Fitting a nanobody to a DUF4440 protein

How does a binder grip a surface where charged and oily side chains lie close together? Covering hydrocarbon is usually favorable, but stripping water from a charge is costly unless a partner compensates. That is the problem posed by this largely helical site on a DUF4440 domain-containing protein from Actinomycetes. All structures and outcomes here are predictions from modeled complexes, not measurements.

Target: MDDGELIIEREIALQRPQVRADRAAVLALLTPDFVEVDRTGRAWDAESVATALAAQQGYVQPQATDFALARLAPGVCLLTYRDEATMHSSVWVRSEDGQWLLRFHQQTSRAS

Starting nanobody: QVQLQESGGGLVQAGSSLRLACAATGSDFSRFDFGWYRQAPGKQRGMVAIILRGPLPIYADSVKGRFTISRDNAKNTVYLQMNSLKPEDTATYYCHADKVTITGGSYKPSDYWGQGTQVTVSS

Predicted starting complex, target first:
């Protein structure tokens, strides 16, 4: 079974307004040592990201395109994609219980 | 496309159990993520439980240990088993389905909602 579809689906799940609005839903998809680097270069941990997403108002799910998945090692995948404003890099890892969770996500602003 | 119909709501005493069912009609049931959301008067609609494909069940903190979400692909049905019900669980419960579709190289989320079923828990 190719886990690539599942990884992409879970990346997109984190962009759903219904998921982002709930801290428990966001945290369930992240590793405990998760790191986000936002467009300004600021780093966030799992708890601070989950809180910030739940507090965000006026969010509209972006149209994500150009998904590419690379298997870097057993249980480690790099996912890259873009939307209108941002290039995305995500590292997904398979936890001890077999679930794919997000370990690292970085946003890079696109030149307009 | 999918249509969602909730059932199993009602009026019960605190401490009781209820089982909600969400019957999904349409193709591709196994490709969807499902969830239960609830809305009490004067409150925003909030997540109760979701079950991502894979599967991965996820629960709101207020219901962990008391509620269980499950899916039965053979019956095209999603369930919410609600145990140890409290008056605070009183709400309209909505079934939600979401599928990611790729069109022209873009992921396009498609989401669907049921009409809701009322759960009322008296003290």
């Amino acid at each position: 079974m190719d886990d690539g579809e599942l990884i992409i689906e879970r990346e997109i799940a984190l962009q759903r307004p219904q998921v982002r609005a709930d801290r428990a839903a966001v945290l369930a998809l992240l590793t405990p040592d998760f790191v986000e680097v936002d467009r300004t270069g600021r780093a966030w941990d799992a708890e601070s990201v989950a809180t910030a997403l739940a507090a965000q108002q006026g969010y509209v799910q972006p149209q994500a395109t150009d998904f590419a998945l690379a298997r870097l090692a057993p249980g480690v995948c790099l996912l890259t994609y873009r939307d209108e404003a941002t290039m995305h890099s995500s590292v997904w890892v398979r936890s001890e219980d077999g679930q794919w969770l997000l370990r690292f996500h970085q946003q890079t602003s696109r030149a307009s | 496309q999918v249509q969602l119909q909730e059932s199993g709501g009602g009026l019960v005493q605190a401490g009781s159990s209820l089982r909600l069912a969400c019957a999904a009609t349409g193709s591709d049931f196994s490709r969807f993520d499902f969830g239960w959301y609830r809305q009490a008067p004067g409150k925003q609609r909030g997540m109760v439980a979701i079950i991502l494909r894979g599967p991965l069940p996820i629960y709101a903190d207020s219901v962990k240990g008391r509620f269980t979400i499950s899916r039965d692909n053979a019956k095209n049905t999603v369930y919410l088993q609600m145990n140890s019900l409290k008056p605070e669980d009183t709400a309209t419960y909505y079934c939600h389905a979401d599928k990611v579709t790729i069109t022209g190289g873009s992921y396009k989320p498609s989401d669907y909602w049921g009409q809701g079923t009322q759960v009322t828990v008296s003290s």

Numbering is sequential along each chain, not by an antibody scheme. Each variant is made from, and compared with, the best design so far, called the parent sequence.

Q: What does L52F+S106W do, placing aromatic rings in the binder's CDR2 and CDR3 loops?

A: It greatly underperforms in silico. In the parent sequence, Leu52 rests against target Leu29, while Ser106 grazes the target loop around Ala64. The variant has no reliable placement on the target. The rings may be too bulky, but neither edit can be blamed separately.

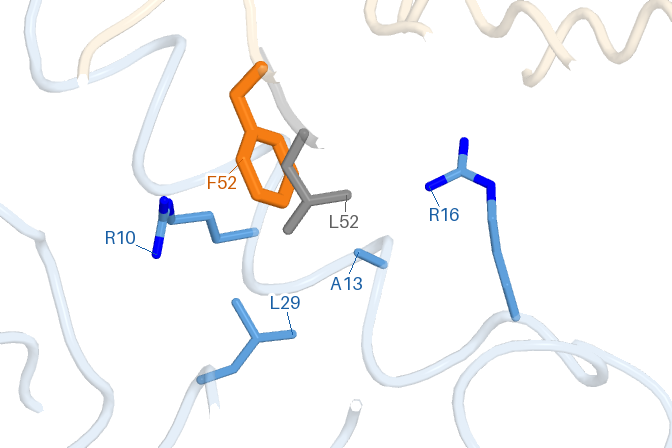
L52F is shown near target Arg10, Ala13, Arg16 and Leu29, with the old side chain gray, the new one orange and target residues blue. Each close-up shows one of several predicted models, with close polar atoms joined by dashes; the text follows the consensus of the predictions, so the two can differ.

Q: How does L52M fare alone?

A: This variant also underperforms by a wide margin in silico, and no dependable complex emerges. Methionine is hydrophobic but unbranched, so the contact with target Leu29 may depend on leucine's shape.

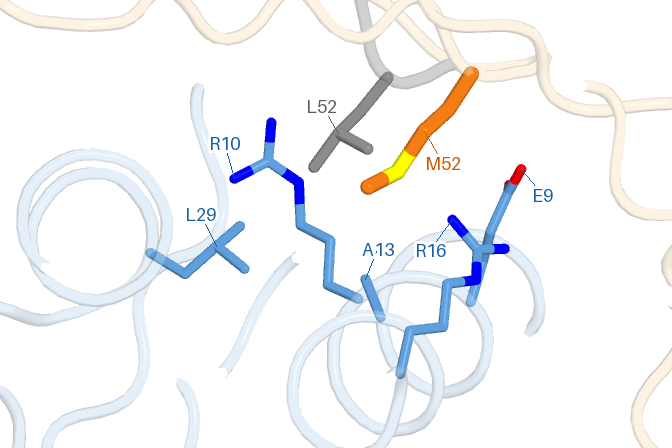
L52M is shown with target Glu9, Arg10, Ala13, Arg16 and Leu29.

Q: What about H96Q+G105R, both in CDR3?

A: In silico, the pair underperforms badly. Binder His96 only brushes target Gln18, and binder Gly105 skims target Ala64, Thr65 and Asp66. Such light contacts do not explain why the variant's docking becomes uncertain.

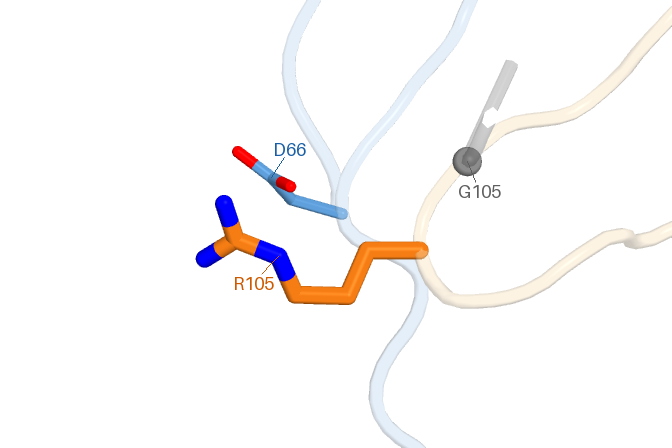
G105R is shown beside target Asp66.

Q: What follows from I58L+D98V, in CDR2 and CDR3?

A: The variant strongly outperforms in silico and becomes the parent sequence. Binder Ile58 lies against target Ala25 and Ala28, whereas Leu58 meets target Val19, Ala25 and Leu29. Binder Val98 gives up aspartate's salt bridge to target Arg16 and hardly reaches that residue.

Elsewhere, binder Leu52 gains target Ala13 and binder Leu56 gains target Leu29, although binder Val100 leaves target Ile12 and binder Asp33 nears the like-charged target Glu9. Better hydrophobic packing may outweigh these costs, but the two edits' contributions cannot be separated.

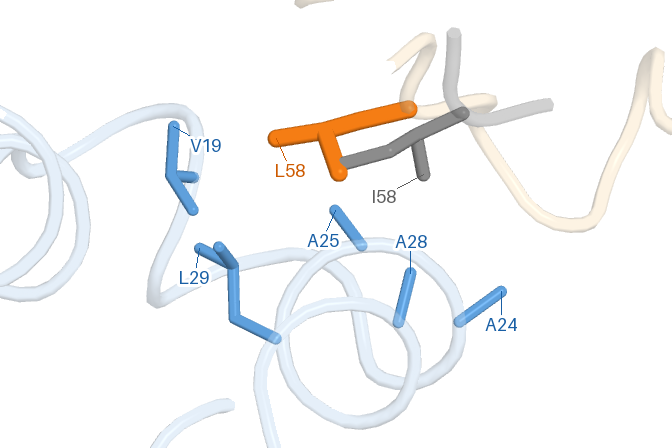
I58L is shown among target Val19, Ala24, Ala25, Ala28 and Leu29.

Q: What happens when P55G replaces a rigid CDR2 residue with a flexible one?

A: It outperforms by a large margin in silico and is carried forward. The backbone hydrogen bond to target Gln99 passes from binder Pro55 to Gly54. Binder Arg53 now leans on target Leu6, and binder Leu52 trades target Ala13 for Arg10. Gly55 itself makes little contact, so it probably helps by letting its neighbors settle.

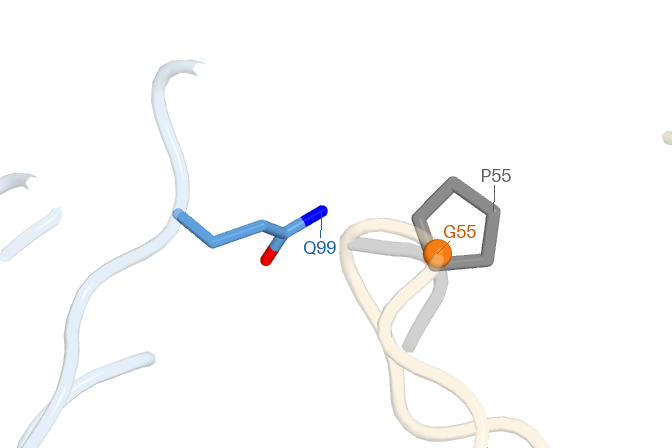
P55G is shown next to target Gln99.

Q: How does L52G+I102V, which shortens two side chains, compare?

A: It underperforms severely in silico. The parent sequence sets Leu52 against target Arg10 and Leu29, and CDR3 Ile102 against target Ile8. The variant cannot be positioned reliably, perhaps because it removes packing surface from either or both places.

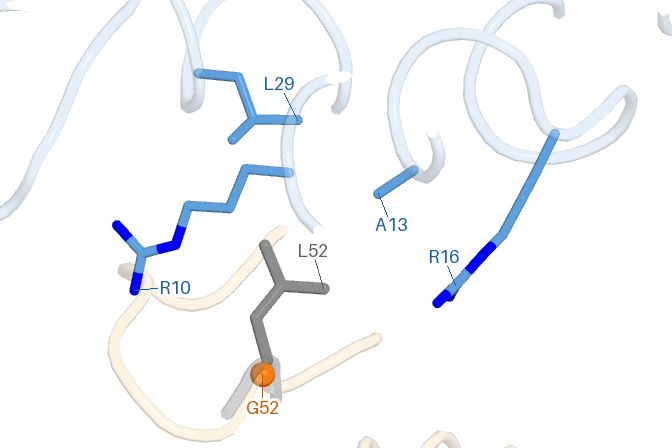
L52G is overlaid on the earlier design's pose, near target Arg10, Ala13, Arg16 and Leu29.

Q: And L52D+Y107H?

A: This pair heavily underperforms in silico, leaving the binding mode unresolved. Aspartate would put a charge beside oily target Leu29. Histidine replaces CDR3 Tyr107, which covers target Ile12 and Ala64 and hydrogen-bonds to target Gln61 and the Pro62 backbone. Either change could be costly.

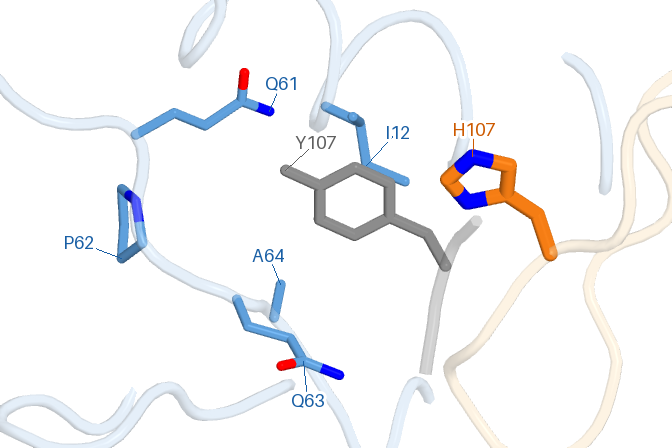
Y107H is shown with target Ile12, Gln61, Pro62, Gln63 and Ala64.

Q: What is the effect of R31F+L52G?

A: The variant underperforms sharply in silico and yields no trustworthy complex. Phenylalanine cannot keep the salt bridge from CDR1 Arg31 to target Glu9, and glycine cannot supply Leu52's packing. Both losses plausibly matter.

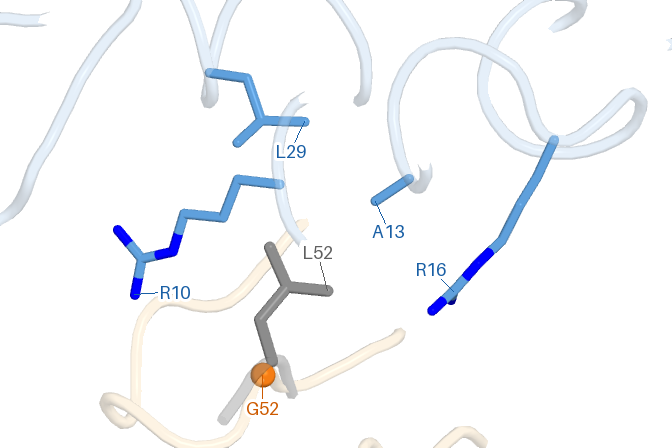
L52G is laid onto the earlier design's pose beside target Arg10, Ala13, Arg16 and Leu29.

Q: Where does G104K+S106G, in CDR3, leave the design?

A: It outperforms in silico, and both edits join the parent sequence. Binder position 104 has no lasting target contact before or after. Gly106, like serine, grazes target Ala64 and Thr65, and it also brushes Phe67. Hydrogen bonds from binder Gly105 and Tyr107 to the target backbone at Asp66 and Pro62 disappear. The contacts do not explain the gain.

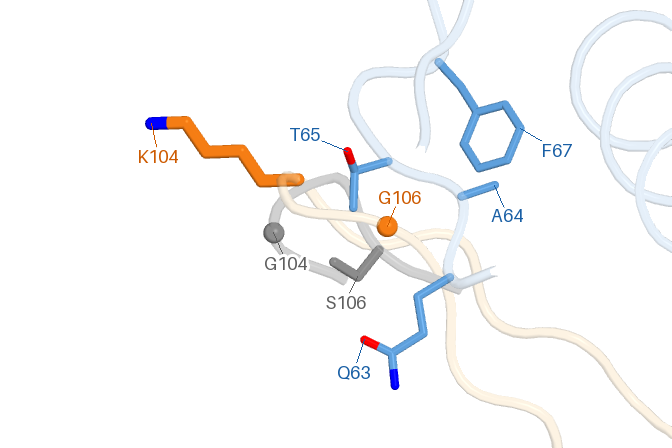
G104K+S106G is shown with target Gln63, Ala64, Thr65 and Phe67.

Q: What does L58Y do in CDR2?

A: In silico it greatly underperforms, with no convincing docked arrangement. Binder Leu58 nestles among target Val19, Ala25 and Leu29, a patch that probably suits a compact aliphatic group better than a large ring bearing a hydroxyl.

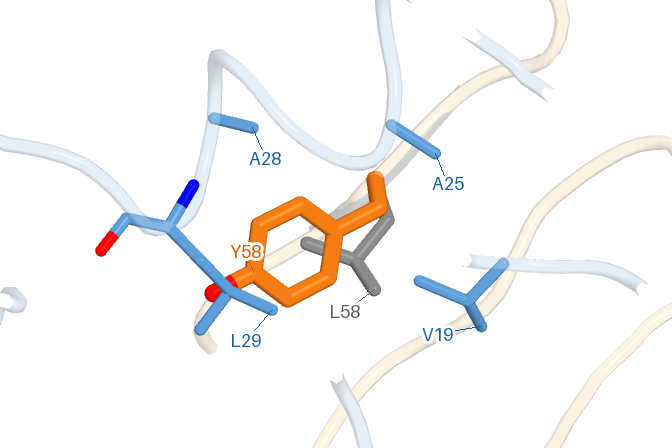
L58Y is overlaid on the earlier design's pose, with target Val19, Ala25, Ala28 and Leu29.

Q: How does an exchange of isomers in CDR2, I50L+L52I, turn out?

A: It underperforms markedly in silico. Binder Ile50 only skims target Arg16 and Val19, while binder Leu52 presses on target Arg10 and Leu29. The variant's placement is uncertain although side-chain size is preserved, suggesting that branching matters at one or both positions.

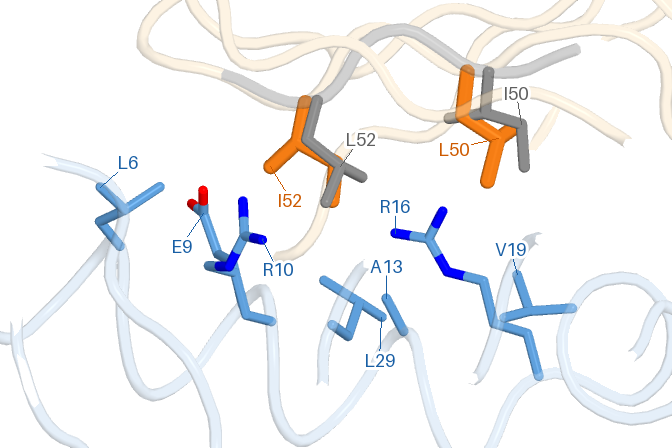
I50L+L52I is shown with target residues including Arg10, Arg16, Val19 and Leu29.

Q: What comes of L56N+I102T?

A: The pair underperforms steeply in silico and finds no reliable orientation. Binder Leu56 lies against target Arg10, Leu29 and Gln99, and binder Ile102 against target Ile8. Polar replacements may weaken either patch.

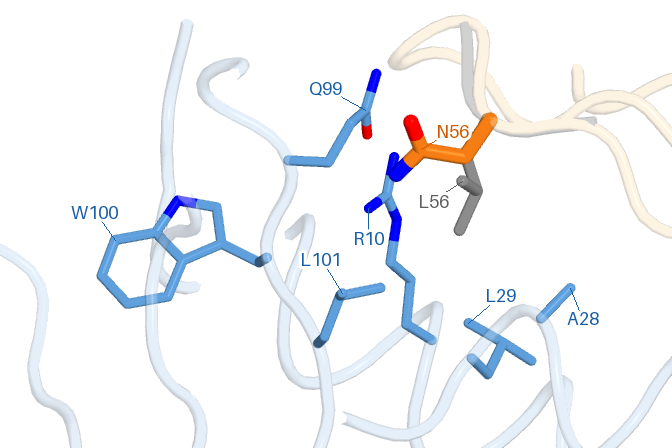
L56N is laid onto the earlier design's pose, near target Arg10, Leu29, Gln99 and Leu101.

Q: What if L56H is the only edit?

A: It underperforms by a wide margin in silico, without a credible complex. This isolates binder position 56, where a flat, polar ring seems a poor substitute for leucine against target Leu29.

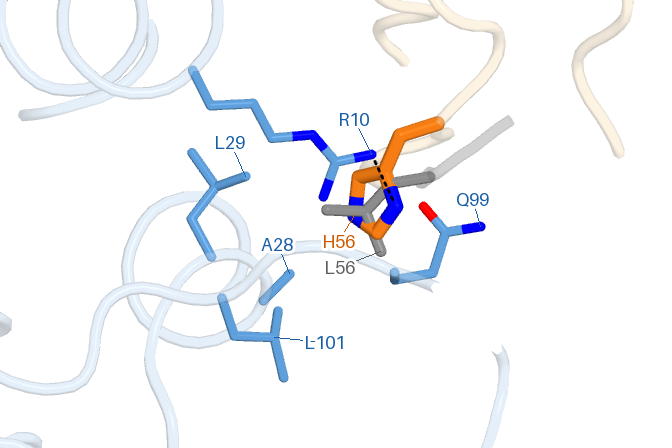
L56H is shown with target Arg10, Ala28, Leu29, Gln99 and Leu101.

Q: How does tyrosine fare with an altered neighbor, in P57V+L58Y?

A: The variant greatly underperforms in silico. Binder Val57 loses proline's faint touch on target Ala28. Binder Tyr58 rests on target Ala25 and Ala28, giving up Val19 and Leu29. The salt bridge from binder Asp33 to target Arg16 also goes, as does packing of binder Tyr37 and Met47 against target Gln18 and Asp22. The ring may be displacing the nanobody.

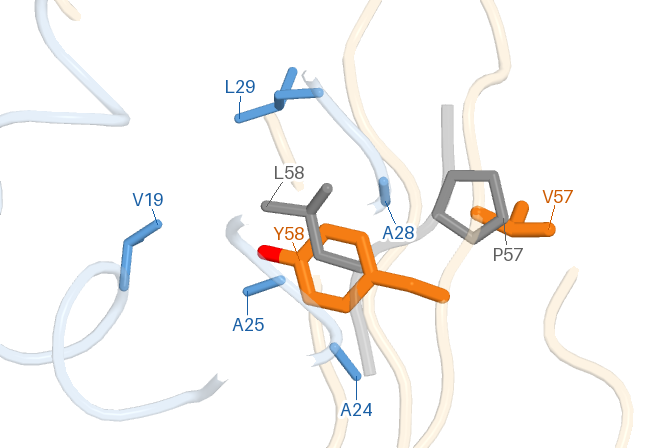
P57V+L58Y is shown with target Val19, Ala24, Ala25, Ala28 and Leu29.

Q: What does a positive charge, L56K, do?

A: It underperforms severely in silico, and its position on the target is unclear. Lysine would bring charge close to target Arg10 and Leu29, where leucine packs, so repulsion and the cost of shedding water are plausible causes.

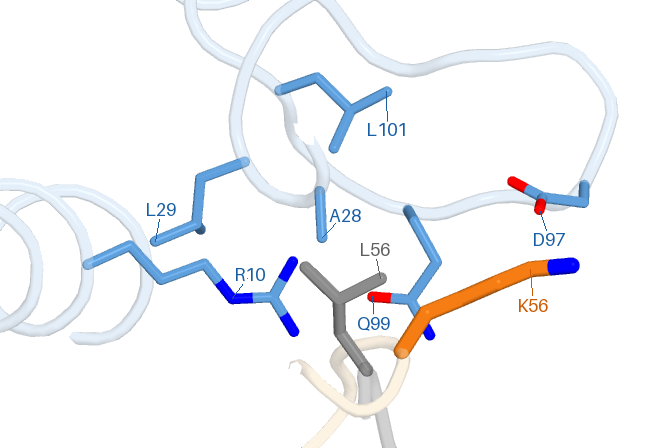
L56K is overlaid on the earlier design's pose, near target Arg10, Leu29, Asp97 and Gln99.

Q: What about I102T+G106S, which includes a return to serine?

A: In silico, it underperforms heavily. Binder Thr102 loses isoleucine's hold on target Ile8, and binder Ser106 brushes only target Thr65. Binder Val100 gains target Glu9, while binder Asp61 stops packing against target Ala24. The lost hydrophobic contact is a likely cause, but neither edit is isolated.

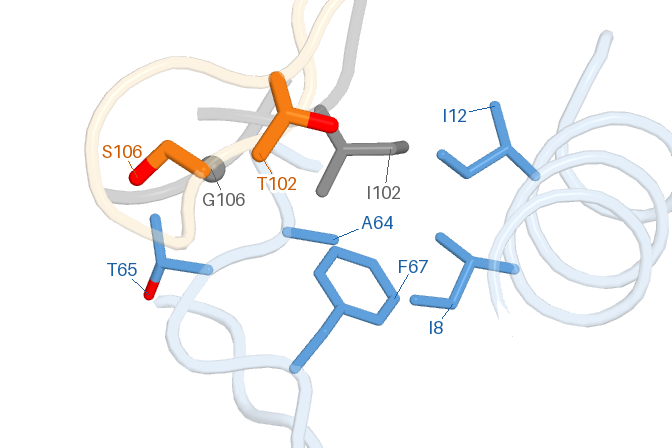
I102T+G106S is shown with target Ile8, Ile12, Ala64, Thr65 and Phe67.

The best design overall carries P55G+I58L+D98V+G104K+S106G. It far outperforms the starting nanobody in silico, and its interface is predicted with confidence.

Final sequence: QVQLQESGGGLVQAGSSLRLACAATGSDFSRFDFGWYRQAPGKQRGMVAIILRGGLPLYADSVKGRFTISRDNAKNTVYLQMNSLKPEDTATYYCHAVKVTITKGGYKPSDYWGQGTQVTVSS

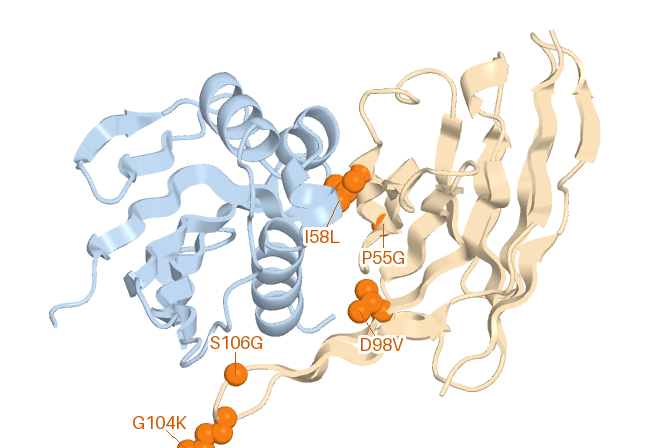
The whole final complex is shown with the target pale blue, the binder pale orange and side chains that differ from the start as orange spheres.

So what does this target want from a binder? The predictions favor a CDR2 cluster of Leu52, Leu56 and Leu58 around target Leu29, with a flexible glycine at binder position 55. In CDR3, aliphatic Ile102 covers target Ile8, and aromatic Tyr107 meets target Ile12, Ala64 and Phe67 while hydrogen-bonding to Gln61. Binder Val98, Lys104 and Gly106 are favored only as parts of paired edits.

Polar partners complete the modeled interface, though none is tested alone. Binder Arg31 and Arg53 pair with target Glu9, binder Asp33 pairs with target Arg16, and the framework engages target Gln18 and Asp22. The predictions argue against replacing binder Leu52, even with another hydrophobic residue, against polar or charged side chains at 56 and tyrosine at 58, and, less certainly, against a smaller or more polar residue at 102.